Nanobody design against an MbcA/ParS/Xre antitoxin

The target is an MbcA/ParS/Xre antitoxin family protein from Vibrionaceae. The site comprises its N-terminal strand and a neighbouring helical surface with both acidic and nonpolar side chains.

Target sequence: MNIKHINHHISEMILDLFDGDMDMAEEWLCTPKCFLNNETPLDALTTSGGANRVVEAIQRIKRGDFS

Starting nanobody: QVQLVESGGGVVQPGRSLRLSCAASGSTSNILGMGWYRQAPGKQRELVASIIIRNGATNYADSVKGRFTISRDNSKNTMYLQMNSLKPEDTAVYYCYAIELSRLSRDTAEIYIYWGQGTQVTVSS

Predicted starting complex, target first:
Amino acid sequence: MNIKHINHHISEMILDLFDGDMDMAEEWLCTPKCFLNNETPLDALTTSGGANRVVEAIQRIKRGDFS
Amino acid sequence: QVQLVESGGGVVQPGRSLRLSCAASGSTSNILGMGWYRQAPGKQRELVASIIIRNGATNYADSVKGRFTISRDNSKNTMYLQMNSLKPEDTAVYYCYAIELSRLSRDTAEIYIYWGQGTQVTVSS
Repeated sequence: MNIKHINHHISEMILDLFDGDMDMAEEWLCTPKCFLNNETPLDALTTSGGANRVVEAIQRIKRGDFS
Repeated sequence: QVQLVESGGGVVQPGRSLRLSCAASGSTSNILGMGWYRQAPGKQRELVASIIIRNGATNYADSVKGRFTISRDNSKNTMYLQMNSLKPEDTAVYYCYAIELSRLSRDTAEIYIYWGQGTQVTVSS
């Protein structure tokens, strides 16, 4: 098996954050983030721990938290 | 979907070099990033190197910085890992991966991670 996929919920959260704008979603995924120790969300998604941190970050952004 | 095939692994002496290849085939237009993980027996997988497709930006694990170089040949859909100054602690199965973001509908998208089958690298005298 050479395929693993990421939770549908994460991809929907990311798309919703940018009102369906795929270019903005891609840019966000590809840009290093301080809350990820300067890793990109894209790299973080390769691990379950990093994926959880990406989910937390999106939830914080949606609530207006900017940590 | 996307299929990834690694090659280039082998057994080498410390201080030597190897070059791994990862050929991608299938529907590759939505791939945002690719990279290499490795896993030694009894250890967790660790990220070795990654590359962002749209701008070529790279990231490396501290343990390989200055020794390993990730690159990509756009015309062949092939990613490479040049591994110089190999050490016994680099012994592992190396896996290439690709991450895809694909729109399924106006309101839905999916993120997929594709993994190769792995290629063994053994560094020993």

All structures and effects on binding are computed, not measured, and may be mistaken. Numbering is sequential along each chain, and residues belong to the nanobody unless marked as the target's. Each trial alters the best design so far, called the parent sequence.

The first trial makes Ile52Thr in CDR2 and Thr108Ser in CDR3. Ile52 rests against target Cys30, while Thr108 grazes target Leu15. Predicted affinity increases, and both changes are kept. Thr52 holds the same contact, and nearby Arg54, already paired with target Glu26 and Glu27, adds a salt bridge to target Asp23. A smaller neighbour may let the arginine settle in, though Ser108 could also contribute.

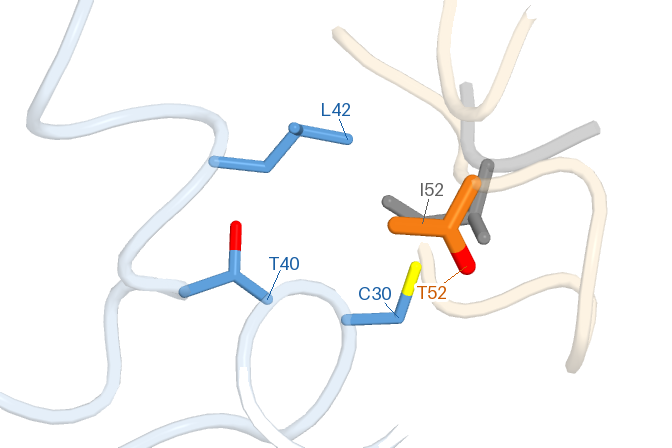
Ile52Thr, with the old side chain gray, the new one orange, and target Cys30, Thr40 and Leu42 blue. Throughout, dashed lines are the polar contacts of just the one model drawn; the text follows the consensus of the predictions, so the two can differ.

Trial 2 combines Leu32Arg, Ser50Gln and Tyr112Gln. Leu32 in CDR1 lies against target Glu26 and Leu42, Ser50 hydrogen-bonds to target Asp43, and Tyr112 covers target Ile3 and His5. The set is predicted to be strongly deleterious. No reliable binding pose emerges, so the cause cannot be traced to one change.

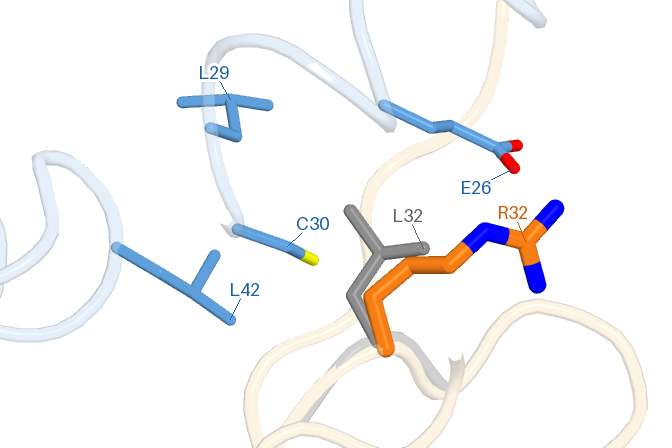
Leu32Arg overlaid on the parent's pose, near target Glu26 and Leu42.

Trial 3 tries Arg54Lys, Arg103Leu and Ile111Tyr. Arg54 bridges the target's acidic cluster, Arg103 bonds to the backbone of target Gly20, and Ile111 in CDR3 pairs its backbone with target Ile6. Predicted affinity decreases sharply. The complex cannot be modelled with confidence; lost arginine bonds and an oversized tyrosine are both possible causes.

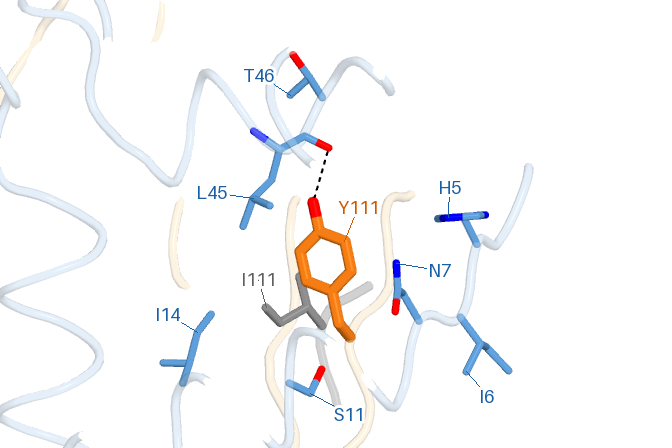
Ile111Tyr among target Ile6, Ser11, Ile14 and Leu45.

In trial 4, Leu32Trp and Arg54Lys replace two residues that both touch target Glu26. This is expected to reduce affinity greatly, and the nanobody's placement becomes uncertain. Tryptophan may crowd the helices, and lysine may not span several carboxylates as arginine's broad guanidinium group can.

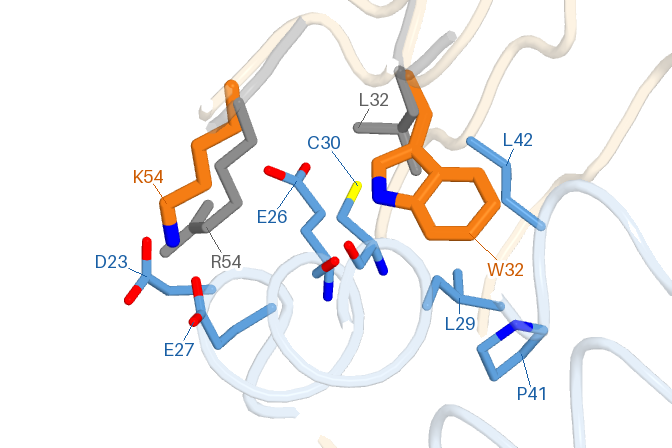
Arg54Lys and Leu32Trp overlaid on the parent's pose, with target Asp23, Glu26, Glu27 and Leu42.

Trial 5 makes Gly33Ser, Thr52Ile and Arg54Ile. Gly33 skims target Leu42, Thr52 touches target Cys30, and Arg54 holds the acidic cluster. A large decrease in affinity is predicted. Positions 33 and 52 keep their contacts, but Ile54 only brushes target Cys30, and Asn55 loses its bond to that residue's backbone. The missing salt bridges are the likeliest cause.

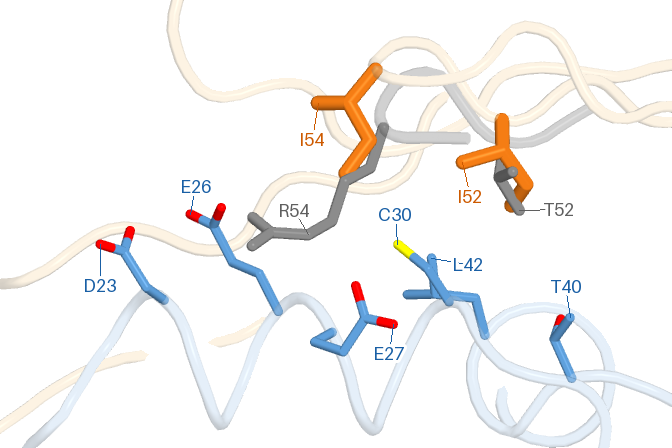
Arg54Ile and Thr52Ile beside target Asp23, Glu26, Glu27 and Cys30.

Trial 6 brings Ala57Tyr, Asp107Gly and Glu110Asp. Ala57 in CDR2 hardly reaches target Cys30, Asp107 grazes target Leu15, and Glu110 hydrogen-bonds to target His5 and His8. The changes are predicted to be beneficial and join the parent sequence. Tyr57 lies against target Pro32 and Thr40, Asp110 retains both histidine bonds, and Gly107 stays peripheral. The surface covered by the ring may explain the gain, although it is not tested alone.

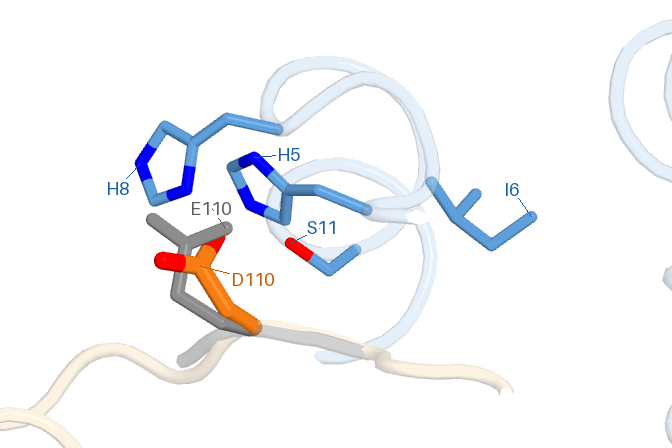
Glu110Asp with target His5 and His8.

Trial 7 pairs Thr52Leu with Arg54Leu, where the parent touches target Cys30 and the acidic cluster. Predicted affinity drops steeply. Leu52 keeps the cysteine contact, but Leu54 just skims target Glu26, and Asn55 loses its bond to the target backbone. Extra packing elsewhere apparently cannot replace the charge pairing.

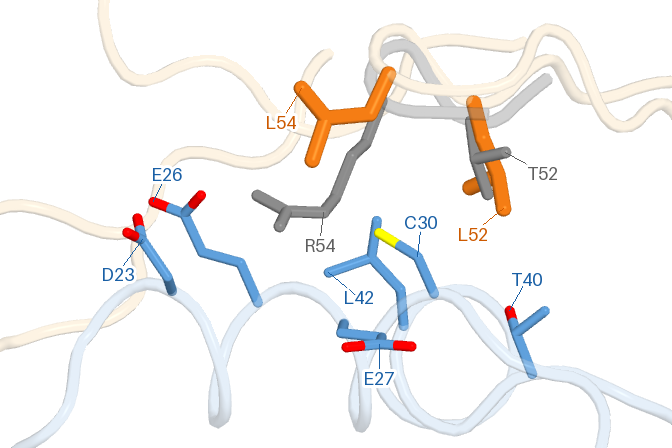
Arg54Leu and Thr52Leu near target Asp23, Glu26, Glu27 and Cys30.

Trial 8 tests Tyr57Phe, Leu101Ile and Asp110Leu. Tyr57 meets target Pro32 and Thr40, Leu101 meets target Met22, and Asp110 bonds to the target's histidines. Together they are expected to reduce affinity substantially. Phe57 and Ile101 preserve the earlier packing, whereas Leu110 cannot hydrogen-bond to target His5 or His8, making it the main suspect.

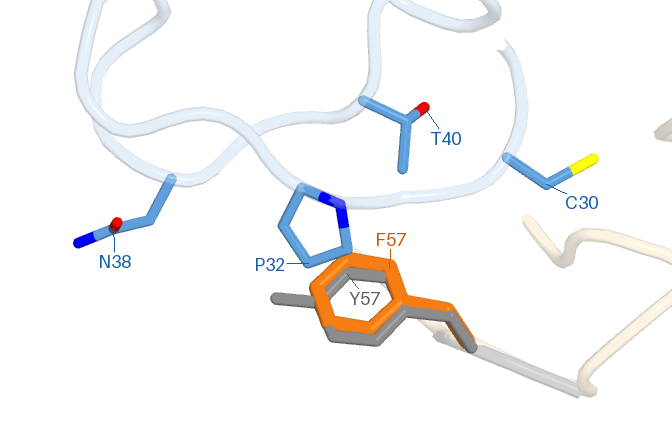
Tyr57Phe with target Pro32, Asn38 and Thr40.

Trial 9 consists of Arg54Leu, Asn59Asp and Tyr97Asp. Arg54 engages the acidic cluster, Asn59 bonds to target Asp43, and Tyr97 leans on target Thr46. The result is predicted to be highly deleterious, with no dependable pose. Removing a positive charge and adding negative ones plausibly repels this acidic surface.

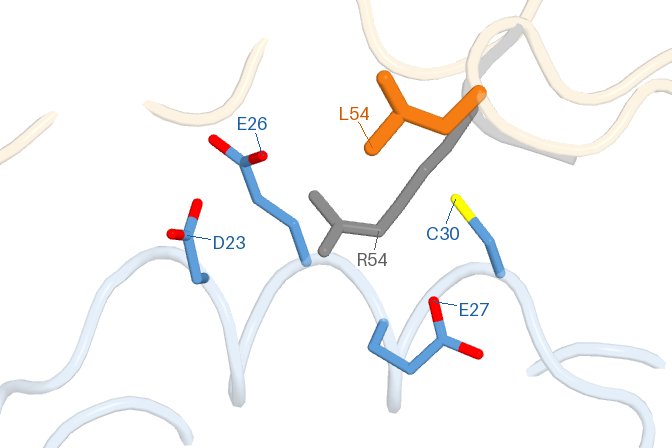
Arg54Leu overlaid on the parent's pose, by target Asp23, Glu26 and Glu27.

Trial 10 alters CDR3 with Arg103Val, Asp110Tyr and Ile113Leu. Arg103 touches target Met22, Asp110 bonds to target His5 and His8, and Ile113 nestles against target Ile6 and Thr46. Predicted affinity decreases markedly. Val103 still reaches the methionine, but Tyr110 loses the histidine bonds, and Leu113 keeps only its backbone bond to target Lys4. Either loss could be responsible.

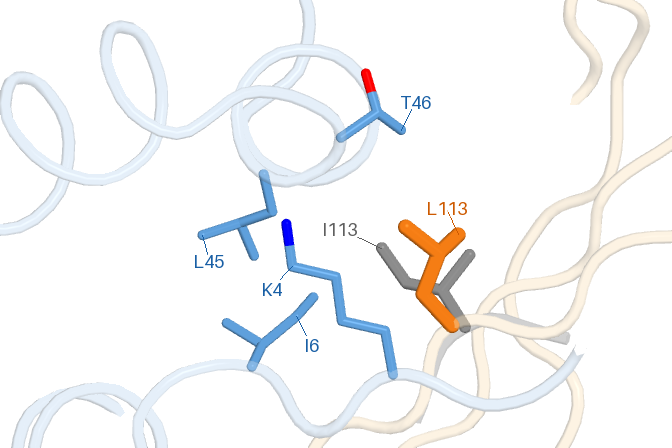
Ile113Leu among target Lys4, Ile6 and Thr46.

Trial 11 makes Ile99Val, Arg103Lys and Ser105Gly. Ile99 contacts target Leu42, Arg103 contacts target Met22, and Ser105 has no lasting partner. These changes are expected to enhance affinity and are carried forward. Val99 and Lys103 retain those contacts, and Lys103 adds a salt bridge to target Glu26. Ile111 now reaches target Leu45, and framework Tyr37 bonds to the backbone of target Thr46, while Leu101 leaves the methionine. The salt bridge is a plausible contributor, but no change is isolated.

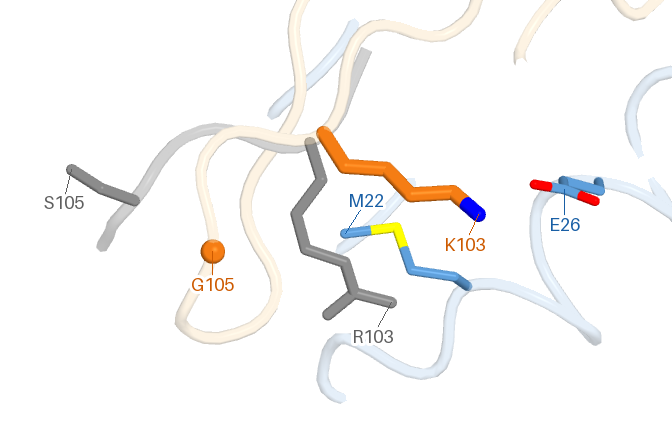
Arg103Lys and Ser105Gly with target Met22 and Glu26.

Trial 12 applies Ile111Gln, Ile113Leu and Tyr114Phe to residues running alongside target Ile6, Lys4 and Ile3, respectively. Predicted affinity falls far below the parent's, and no convincing complex forms. Replacing both isoleucines may remove the nonpolar packing that supports the strand pairing.

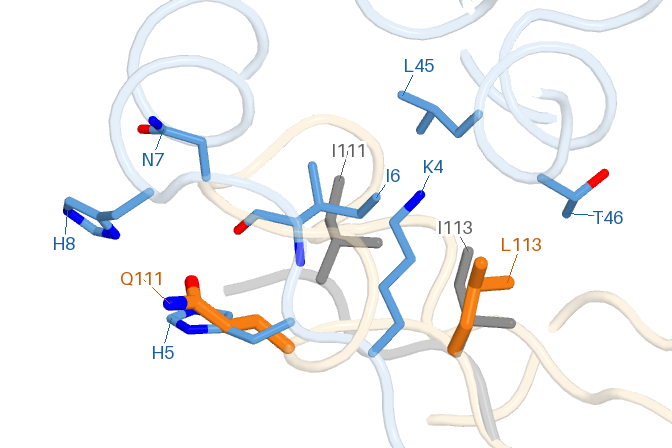
Ile111Gln and Ile113Leu overlaid on the parent's pose, with target Lys4, Ile6, Leu45 and Thr46.

Trial 13 combines Asn55Ile, Gly107Val and Ile113Met. Asn55 bonds to the backbone of target Cys30, Gly107 sits loosely near target Leu15, and Ile113 touches target Lys4, Ile6 and Thr46. The combination is predicted to be very deleterious. Ile55 trades the hydrogen bond for packing, the Met113 side chain retains only target Thr46, and Arg54 loses target Glu27. The cost may be shared between the two loops.

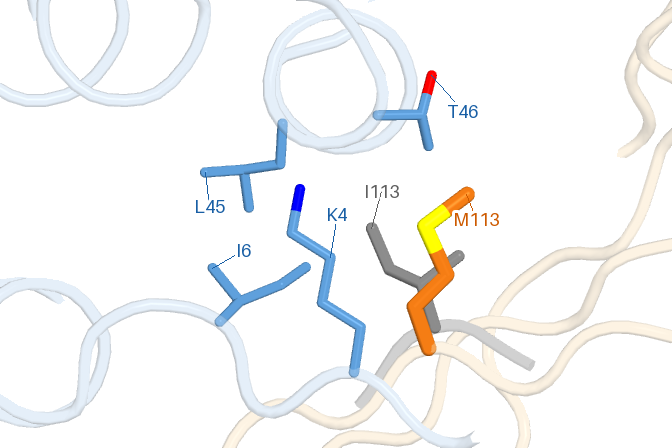
Ile113Met beside target Lys4, Ile6 and Thr46.

Trial 14 introduces Leu32Asp and Ser108Asn. Leu32 rests on target Glu26 and Leu42, while Ser108 only brushes target His8 and Met22. Affinity is expected to be much reduced, and the binding mode is unresolved. Aspartate probably suits position 32 poorly, since it would put a negative charge between a glutamate and a nonpolar side chain.

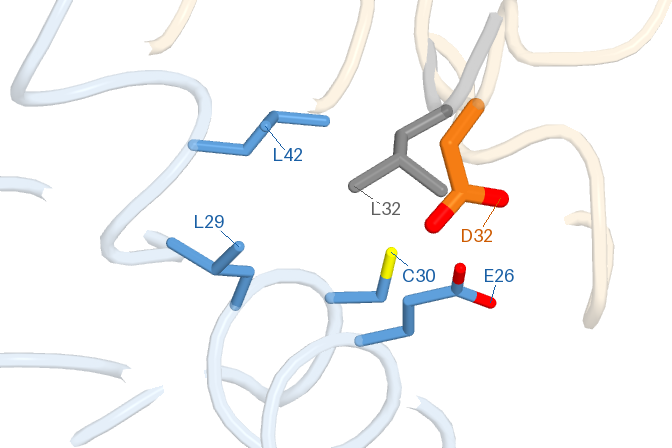
Leu32Asp overlaid on the parent's pose, near target Glu26 and Leu42.

Trial 15 makes Gly33Ala and Ile111Leu. Gly33 grazes target Leu42, and Ile111 fits against target Ile6, Ser11 and Leu45. Predicted affinity decreases greatly. Ala33 gains packing with target Leu42, but Leu111 no longer reaches target Leu45, and Lys103 loses its salt bridge. Either the added methyl group or the altered branching may shift a close fit.

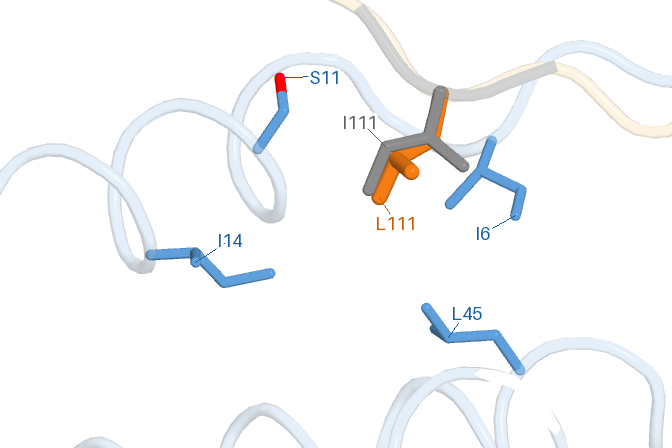
Ile111Leu with target Ile6, Ser11, Ile14 and Leu45.

Trial 16 tries Tyr97Asn, Leu101Pro and Ile113Arg. Tyr97 and Ile113 both contact target Thr46, and Leu101 lies against target Glu26. The changes are predicted to be severely deleterious, leaving no trustworthy pose to inspect. Proline could distort CDR3, and arginine would bring charge into a largely nonpolar spot.

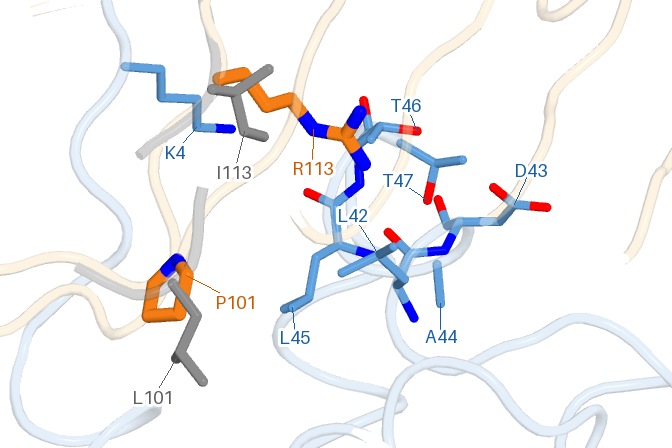
Ile113Arg and Leu101Pro overlaid on the parent's pose, with target Lys4, Leu42, Leu45 and Thr46.

Trial 17 pairs Thr52Ile, at the contact with target Cys30, with Ile113Glu, at the contact with target Lys4, Ile6 and Thr46. A large loss of affinity is predicted. Ile52 additionally touches target Thr40 and Leu42, but Arg54 loses its bridge to target Asp23, mirroring the first trial. Glu113 keeps only its backbone bond. Both losses probably matter.

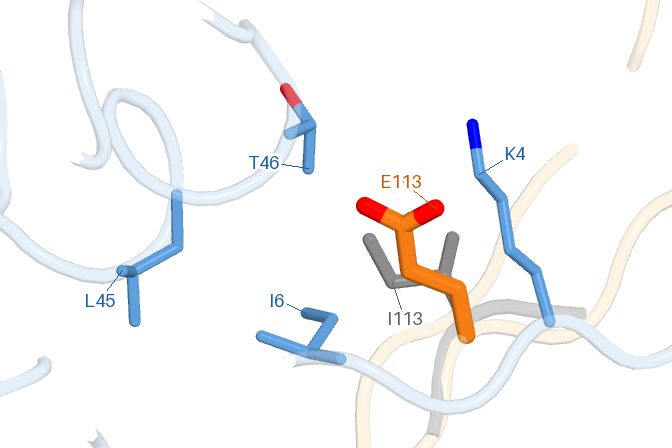
Ile113Glu among target Lys4, Ile6 and Thr46.

The best design is the one from trial 11, with predicted affinity far above that of the starting nanobody. It carries Ile52Thr, Ala57Tyr, Ile99Val, Arg103Lys, Ser105Gly, Asp107Gly, Thr108Ser and Glu110Asp.

Final nanobody: QVQLVESGGGVVQPGRSLRLSCAASGSTSNILGMGWYRQAPGKQRELVASITIRNGYTNYADSVKGRFTISRDNSKNTMYLQMNSLKPEDTAVYYCYAVELSKLGRGSADIYIYWGQGTQVTVSS

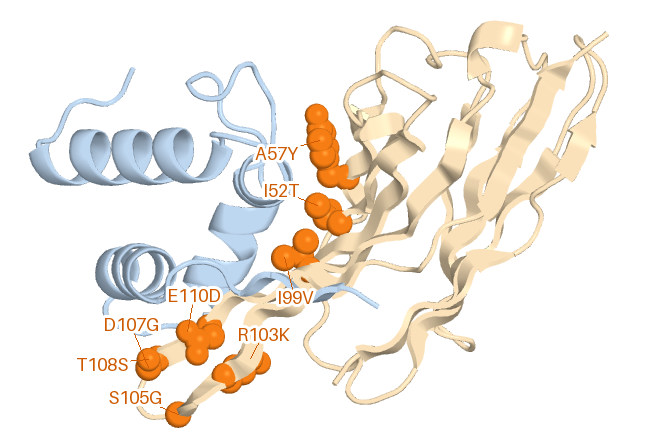
The final complex, with the target pale blue, the nanobody pale orange and the side chains that differ from the start as orange spheres.

The predictions favor a binder that pairs with the target's N-terminal strand through the backbone of residues 111, 113 and 115, with isoleucines at 111 and 113 packed against target Ile6, Leu45 and Thr46. They also favor positive charge facing target Asp23, Glu26 and Glu27, supplied by Arg54 and Lys103, with a small threonine at 52. A carboxylate at 110 suits target His5 and His8, leucine at 32 and valine at 99 cover target Leu42, and tyrosine at 57 extends the interface to target Pro32 and Thr40. Tyr37, Ser50, Asn55 and Asn59 provide uncharged hydrogen-bonding partners.

Because changes come in groups, these individual preferences remain inferences. The predictions argue most consistently against replacing Arg54, Ile111 or Ile113, even with close relatives such as lysine or leucine, against charged or very bulky residues at 32, and against side chains at 110 that give up the histidine bonds.